The target is guanosine polyphosphate pyrophosphohydrolase from Corynebacterium.

Target sequence: MGAHQVLSPRILRAVNVAAAAHDGHYRKGSGIPYVSHIFSVMHVASKQGLDPEIEEDVLIACLLHDTIEDVPEKYSSEDILADFGPQVLDFVLSVTKDSSLPNWQARAHAYIERLNAAPYGAVVVAACDKLHNLSSMLADHEQVGEALWQRFSSAKEDQKWWYQAIYDVVERRAPGLPLLPEYAVKLRRLESL

Starting minibinder sequence: SERAIRRQLRRTVVKVAAKLVSQGKDDEALKLVRNYFTNMGVYSPAAQAKAAERVGKTVDPKNKPEMYAIAKLKEALEALAQ

Backbone model:
């Protein structure tokens, strides 16, 4: 296909499916509907100048990236595969945490190990996801200060480690990704807290 | 691990393709399996050729060859999943 569609039928379906799957869910510690997160992640991804061969699949994976983790009974791996194909499913699986592991640190370390070996498109999805989470966390800290850390089961220092570890993988696997300078600035802000 | 993700992806492809065949949607099942081979690069060219050969051995042009091809492709995928 020569012409790029901004709102292709596949993207339109993914938006609707993801919104329906997350209906009634909210961002941790706020009254903001969960769809705010997935739309933000897709928006970041749309600004990365991605290869046309993977761009639409990355955008769709951004919208769907938490469906297997949070709402598999509403929208399953089989549904993703049937609706959007194996590359989208591969990206989503690559960024889905292993909930069989016993604690936050084990899940986080396993996630980093997996991301190191993941397809490029999945690395982009993770980068966009974590940039939005980091940005939101910093904004929340400006409003509530150190009370922010009560929202997490992990310690403040674990959060600092986490965002640094993600940055290190993304810098190695996707050097030159346009979001990286913004992430680095925000990472330094996190370090100062 | 990446091996676990590859196995999960492959199992999901086989499961969905089998369901599509059971619903009489053989063309959709074949498209899905071809998409998996093309996009994922999981099989070597030799393994892909062997899977296709297995499907072709039972196809009779006078029967419903697409249905037999899908069934044998499913068998080949199951064998390769081991």
């Amino acid at each position: 296909m020569g012409a790029h569609q901004v709102l292709s039928p596949r993207i339109l379906r993914a938006v609707n499916v993801a919104a329906a799957a997350h209906d009634g869910h909210y961002r941790k510690g706020s009254g903001i509907p969960y769809v705010s997160h997935i739309f933000s992640v897709m928006h970041v991804a749309s600004k990365q100048g991605l290869d046309p061969e993977i761009e639409e699949d990355v955008l769709i994976a951004c919208l769907l990236h938490d469906t297997i983790e949070d709402v598999p009974e509403k929208y399953s791996s089989e549904d993703i595969l049937a609706d959007f194909g194996p590359q989208v499913l591969d990206f989503v699986l690559s960024v889905t945490k292993d909930s069989s592991l016993p604690n936050w640190q084990a899940r986080a370390h396993a996630y980093i190990e997996r991301l190191n070996a993941a397809p490029y498109g999945a690395v982009v999805v993770a980068a966009c996801d974590k940039l939005h989470n980091l940005s939101s966390m910093l904004a929340d800290h400006e409003q509530v200060g150190e009370a922010l850390w009560q929202r997490f089961s992990s310690a403040k220092e674990d959060q600092k480690w986490w965002y640094q570890a993600i940055y290190d993988v993304v810098e190695r696997r996707a050097p030159g990704l346009p979001l990286l300078p913004e992430y680095a600035v925000k990472l330094r802000r996190l370090e100062s807290l | 691990s990446e091996r676990a993700i590859r196995r999960q992806l492959r199992r999901t492809v086989v499961k969905v393709a089998a369901k599509l065949v059971s619903q009489g949607k053989d063309d959709e099942a074949l498209k899905l399996v071809r998409n998996y081979f093309t996009n994922m690069g999981v099989y070597s060219p030799a393994a892909q050729a062997k899977a296709a050969e297995r499907v072709g051995k039972t196809v009779d042009p006078k029967n419903k060859p697409e249905m037999y091809a899908i069934a044998k492709l499913k068998e080949a995928l199951e064998a390769l999943a081991q």

Every structure here is a prediction, and every statement about binding is inferred from those structures, with nothing measured.

## Design 1: Asn35Glu

Asn35Glu, in the binder's second helix, is predicted to bind much more tightly than the starting design. Both the old and new side chains rest against the target's Pro86, so the contacts do not explain the gain. Glutamate is one carbon longer and carries a negative charge, and this comparison cannot separate the two properties. The design with Glu35 becomes the baseline.

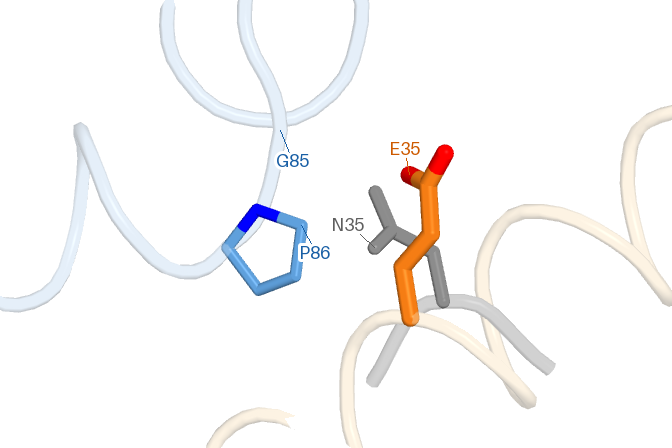
Asn35Glu beside target Gly85 and Pro86, with the old side chain in gray, the new one in orange and the target's residues in blue. These views use one predicted model apiece and draw its polar contacts as dashes; the text goes by what most predictions agree on, which may be fewer bonds.

## Design 2: Val16His

Val16His, in the first helix, is expected to reduce affinity sharply. Valine lies against the target's Glu78 and Leu81. Histidine keeps both contacts, reaches Ala82 and forms a hydrogen bond with Glu78. Elsewhere, binder Tyr43 gains a hydrogen bond to target Asp90 and contact with Pro119, while binder Arg6 loses its salt bridge to Asp90. Added contacts need not mean a better fit: a compact, nonpolar side chain may simply suit the surface around Leu81 better. Val16 stays.

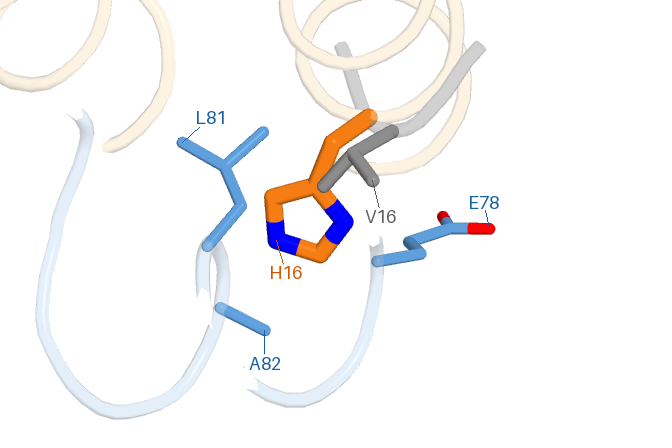
Val16His with target Glu78, Leu81 and Ala82.

## Design 3: Glu35Tyr

With Glu35Tyr, the design is far less likely to bind, by the model. Glutamate sits against target Pro86, but the tyrosine variant cannot be placed reliably on the target, so it offers no new contacts to interpret. A rigid aromatic ring may be too bulky here. The baseline keeps Glu35.

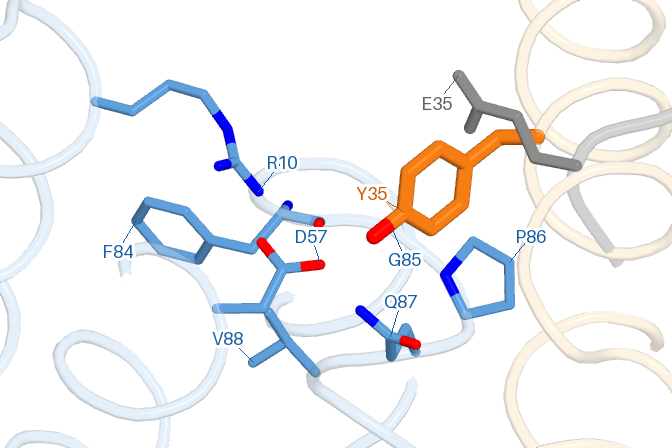
Glu35Tyr laid onto the baseline's pose, near target residues including Gly85, Pro86 and Gln87.

## Design 4: Thr12Ser

Thr12Ser, in the first helix, is expected to give a much weaker binder. Threonine touches the target's Ser77, Glu78, Leu81 and Leu89. Serine retains only Glu78, to which it forms a hydrogen bond. The two side chains differ by a methyl group, which suggests that this small piece of nonpolar surface fills space beside the leucines, and that an extra hydrogen bond is poor compensation. Thr12 is retained.

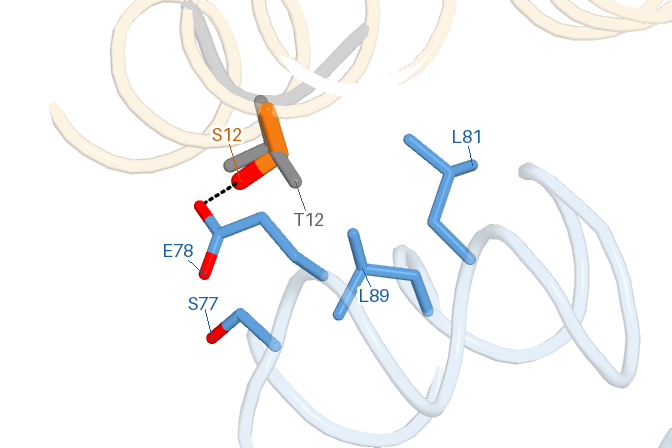
Thr12Ser among target Ser77, Glu78, Leu81 and Leu89.

## Design 5: Glu35Trp

The Glu35Trp design is predicted to bind far more weakly than the baseline. Where glutamate meets target Pro86, tryptophan leaves the model without a trustworthy arrangement of the complex. Taken with the tyrosine result, this suggests that large aromatic rings fit poorly at position 35, although no specific clash can be identified. The replacement is dropped.

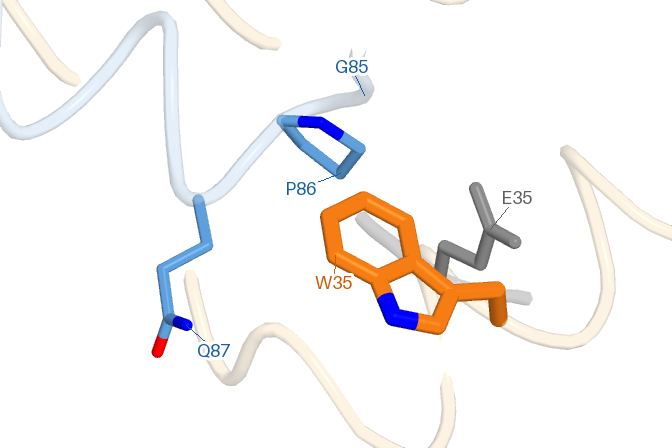
Glu35Trp superimposed on the baseline's pose, with target Gly85, Pro86 and Gln87.

## Design 6: Lys15Arg

Lys15Arg, in the first helix, leaves predicted affinity about the same. Either side chain lies along target Glu78 and forms a salt bridge with it, as one might expect of two long, positively charged residues. Binder Lys19 also pairs with Glu78 in the variant, without evident benefit. The baseline keeps Lys15.

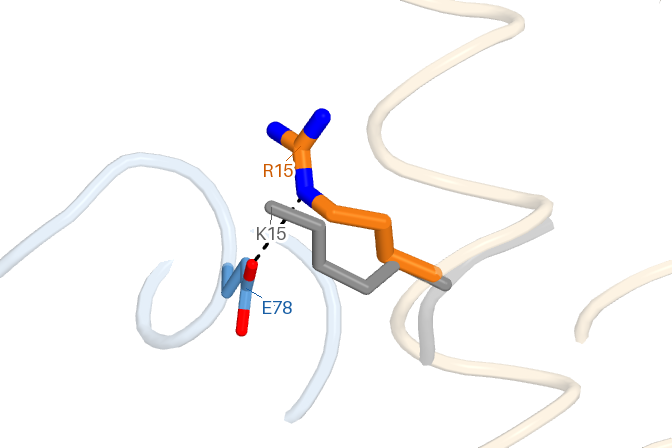
Lys15Arg next to target Glu78.

## Design 7: Val55Ile

With Val55Ile, in the third helix, the design is about as likely to bind as the baseline, by the model. Neither residue makes consistent contact with the target. Exchanging one branched nonpolar side chain for another away from the interface probably changes little that the target encounters. Val55 remains.

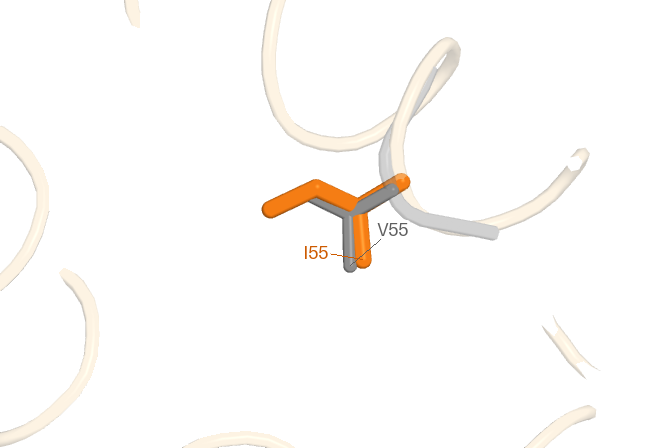
Val55Ile, with no target residue near enough to be drawn.

## Design 8: Tyr36Ile

Tyr36Ile, in the second helix, is expected to reduce affinity greatly. Tyrosine lies against target Pro86, whereas the isoleucine design has no dependable placement on the target. Aromatic faces often associate well with proline rings, and a shorter, branched side chain may be unable to supply that surface, hydrophobic though it is. Tyr36 is kept.

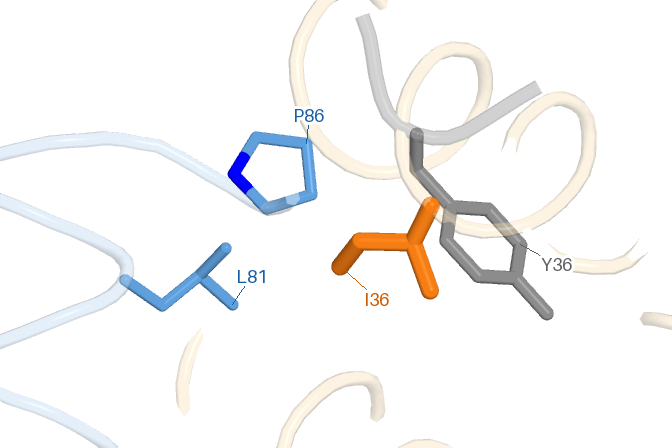
Tyr36Ile with target Leu81 and Pro86.

## Design 9: Ile5Thr + Val16Asn + Asn39Leu

Ile5Thr + Val16Asn + Asn39Leu makes the design much less likely to bind, by the model. In the baseline, binder Ile5 touches target Leu93 and Arg114, and Val16 touches target Glu78 and Leu81. Asn39, in the binder's second helix, meets target Gln87 and hydrogen-bonds to Asp90.

The variant's position on the target is too uncertain to give new contacts. Two replacements put polar groups where nonpolar ones meet leucines, and the third removes a hydrogen-bonding side chain. Any of these could contribute, and none is carried forward.

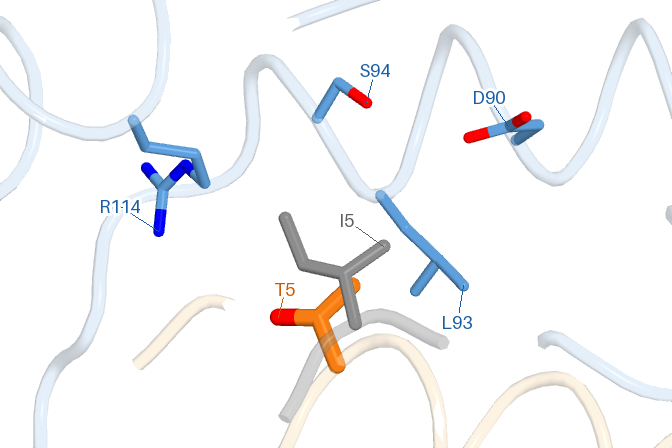
Ile5Thr laid onto the baseline's pose, with target Asp90, Leu93, Ser94 and Arg114.

## Design 10: Leu20Trp

Leu20Trp, in the first helix, is expected to enhance affinity. Leucine has no lasting contact with the target, while tryptophan reaches the target's Ala82. The larger ring system probably spans a gap and covers the alanine's methyl group, extending the interface at its edge. Trp20 joins Glu35 in the new baseline.

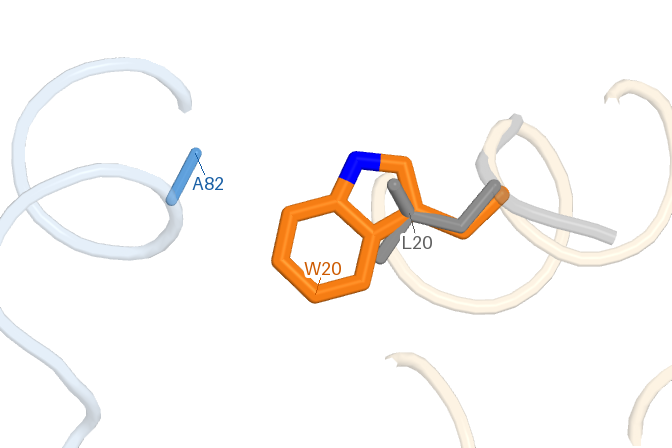
Leu20Trp beside target Ala82.

## Design 11: Arg6Leu

With Arg6Leu, in the first helix, the design is predicted to bind much more weakly. Arginine forms a salt bridge with target Asp90, and leucine makes no regular contact with the target at all. The likely cost is the lost charge pair, since leucine has neither the reach nor the chemistry to engage a carboxylate. Arg6 stays.

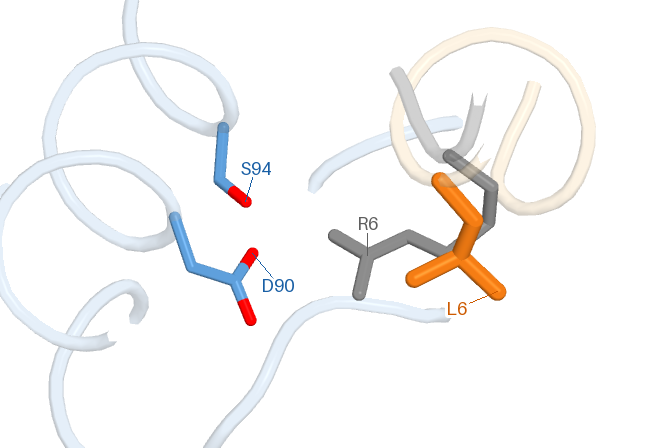
Arg6Leu with target Asp90 and Ser94.

## Design 12: Glu35Gln

Glu35Gln is expected to give neither a stronger nor a weaker binder. Glutamine rests on target Pro86 just as glutamate does, with similar length but no charge. The negative charge therefore seems dispensable. A preference for a flexible side chain of this length would fit the whole series, with asparagine too short and the aromatics too bulky. The baseline retains Glu35.

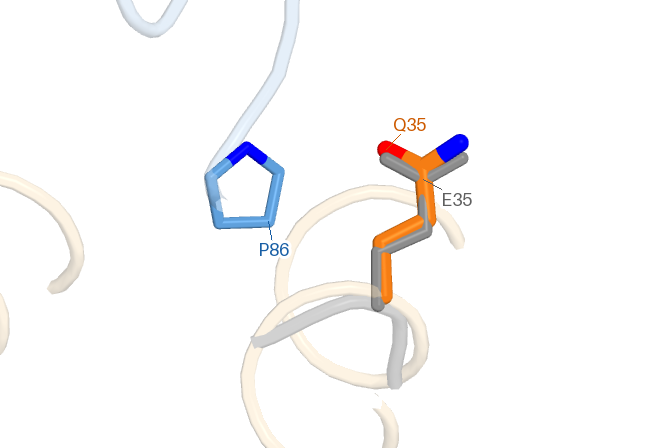
Glu35Gln beside target Pro86.

## Design 13: Ile5Arg + Leu9His + Asn39Tyr

Ile5Arg + Leu9His + Asn39Tyr is predicted to bind more tightly than the baseline. At binder position 5, isoleucine touches target Leu93 and Arg114. Arginine keeps Leu93, trades Arg114 for Ser94 and adds a salt bridge to Asp90.

One helical turn along, binder Leu9 touches target Leu89 and Asp90. Histidine keeps these, also meets Pro86 and Leu93, and hydrogen-bonds to the Pro86 backbone. On the second helix, Tyr39 preserves asparagine's contact with target Gln87 and its hydrogen bond to Asp90, while also lying against Pro86 and Asp90.

Together, the replacements appear to give Asp90 more polar partners while still covering the nonpolar surface nearby. Their separate contributions are unknown, and all three enter the baseline.

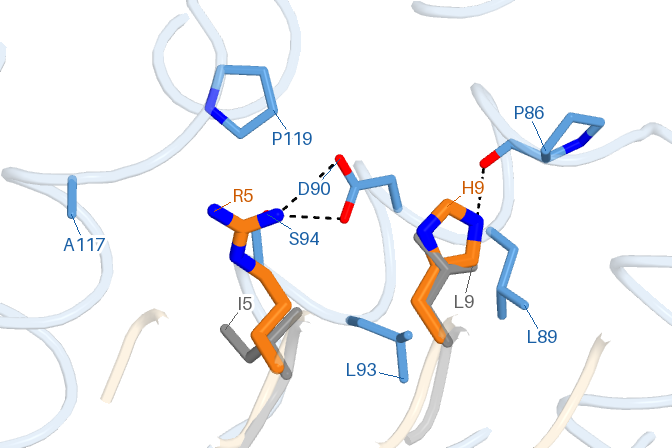
Ile5Arg + Leu9His with target residues including Pro86, Leu89, Asp90, Leu93 and Ser94.

## Design 14: Glu2Asp

Glu2Asp, near the start of the first helix, has little effect on expected affinity. Both acidic side chains touch Ala117 in a target loop, so this contact seems to tolerate shortening by one carbon. Glu2 remains.

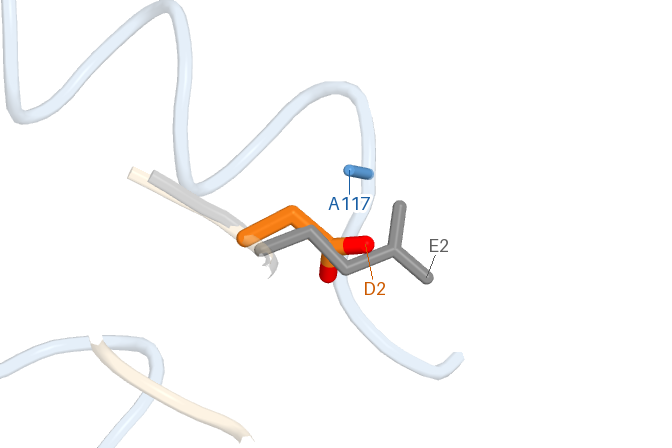
Glu2Asp next to target Ala117.

## Design 15: Gln8Phe + Val16Phe + Tyr36Trp

Gln8Phe + Val16Phe + Tyr36Trp is expected to be a far weaker binder. Binder Phe8 only grazes target Leu93, where glutamine sits against it. Phe16 keeps valine's contact with target Glu78 but loses Leu81, and Trp36 still meets target Pro86 as tyrosine does.

The binder also shifts on the target: its Arg5 leaves Leu93, and its Thr12 leaves Ser77 and Leu81. The added bulk may prevent the first helix from seating closely, though no single replacement can be blamed. The baseline is unchanged.

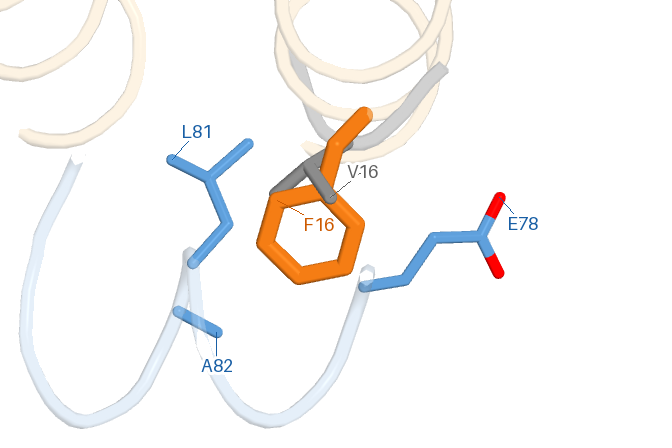
Val16Phe with target Glu78, Leu81 and Ala82.

## What the predictions favor

The best design overall is design 13, which carries Ile5Arg + Leu9His + Leu20Trp + Asn35Glu + Asn39Tyr and is predicted to bind much more tightly than the start.

Final sequence: SERARRRQHRRTVVKVAAKWVSQGKDDEALKLVREYFTYMGVYSPAAQAKAAERVGKTVDPKNKPEMYAIAKLKEALEALAQ

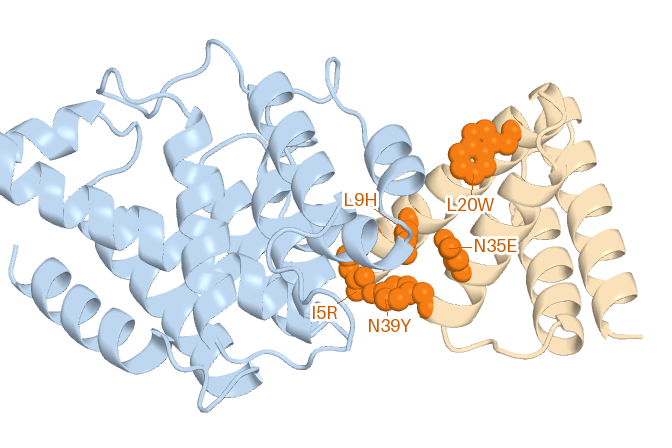
The whole final complex, with the target in pale blue, the binder in pale orange and the side chains that differ from the start as orange spheres.

The predictions favor a binder whose first two helices cover the target's helical surface from Ser77 to Ser94. Near target Leu81, they prefer compact, branched side chains, with threonine at binder position 12 and valine at 16. At position 20 there is room for tryptophan to reach target Ala82, and either lysine or arginine serves at 15, opposite target Glu78.

Around target Pro86, the model prefers tyrosine at binder position 36 and glutamate or glutamine at 35. Around target Asp90, it favors positive charge and hydrogen-bond donors, supplied by binder Arg6 and by Arg5, His9 and Tyr39 as a group.

The predictions argue against large aromatics at position 35, serine at 12, isoleucine at 36 and loss of the salt bridge at 6. They also disfavor histidine at 16, and possibly other bulky or polar residues there, although those appear only in combinations. Conservative replacements at positions 2 and 55 make little predicted difference.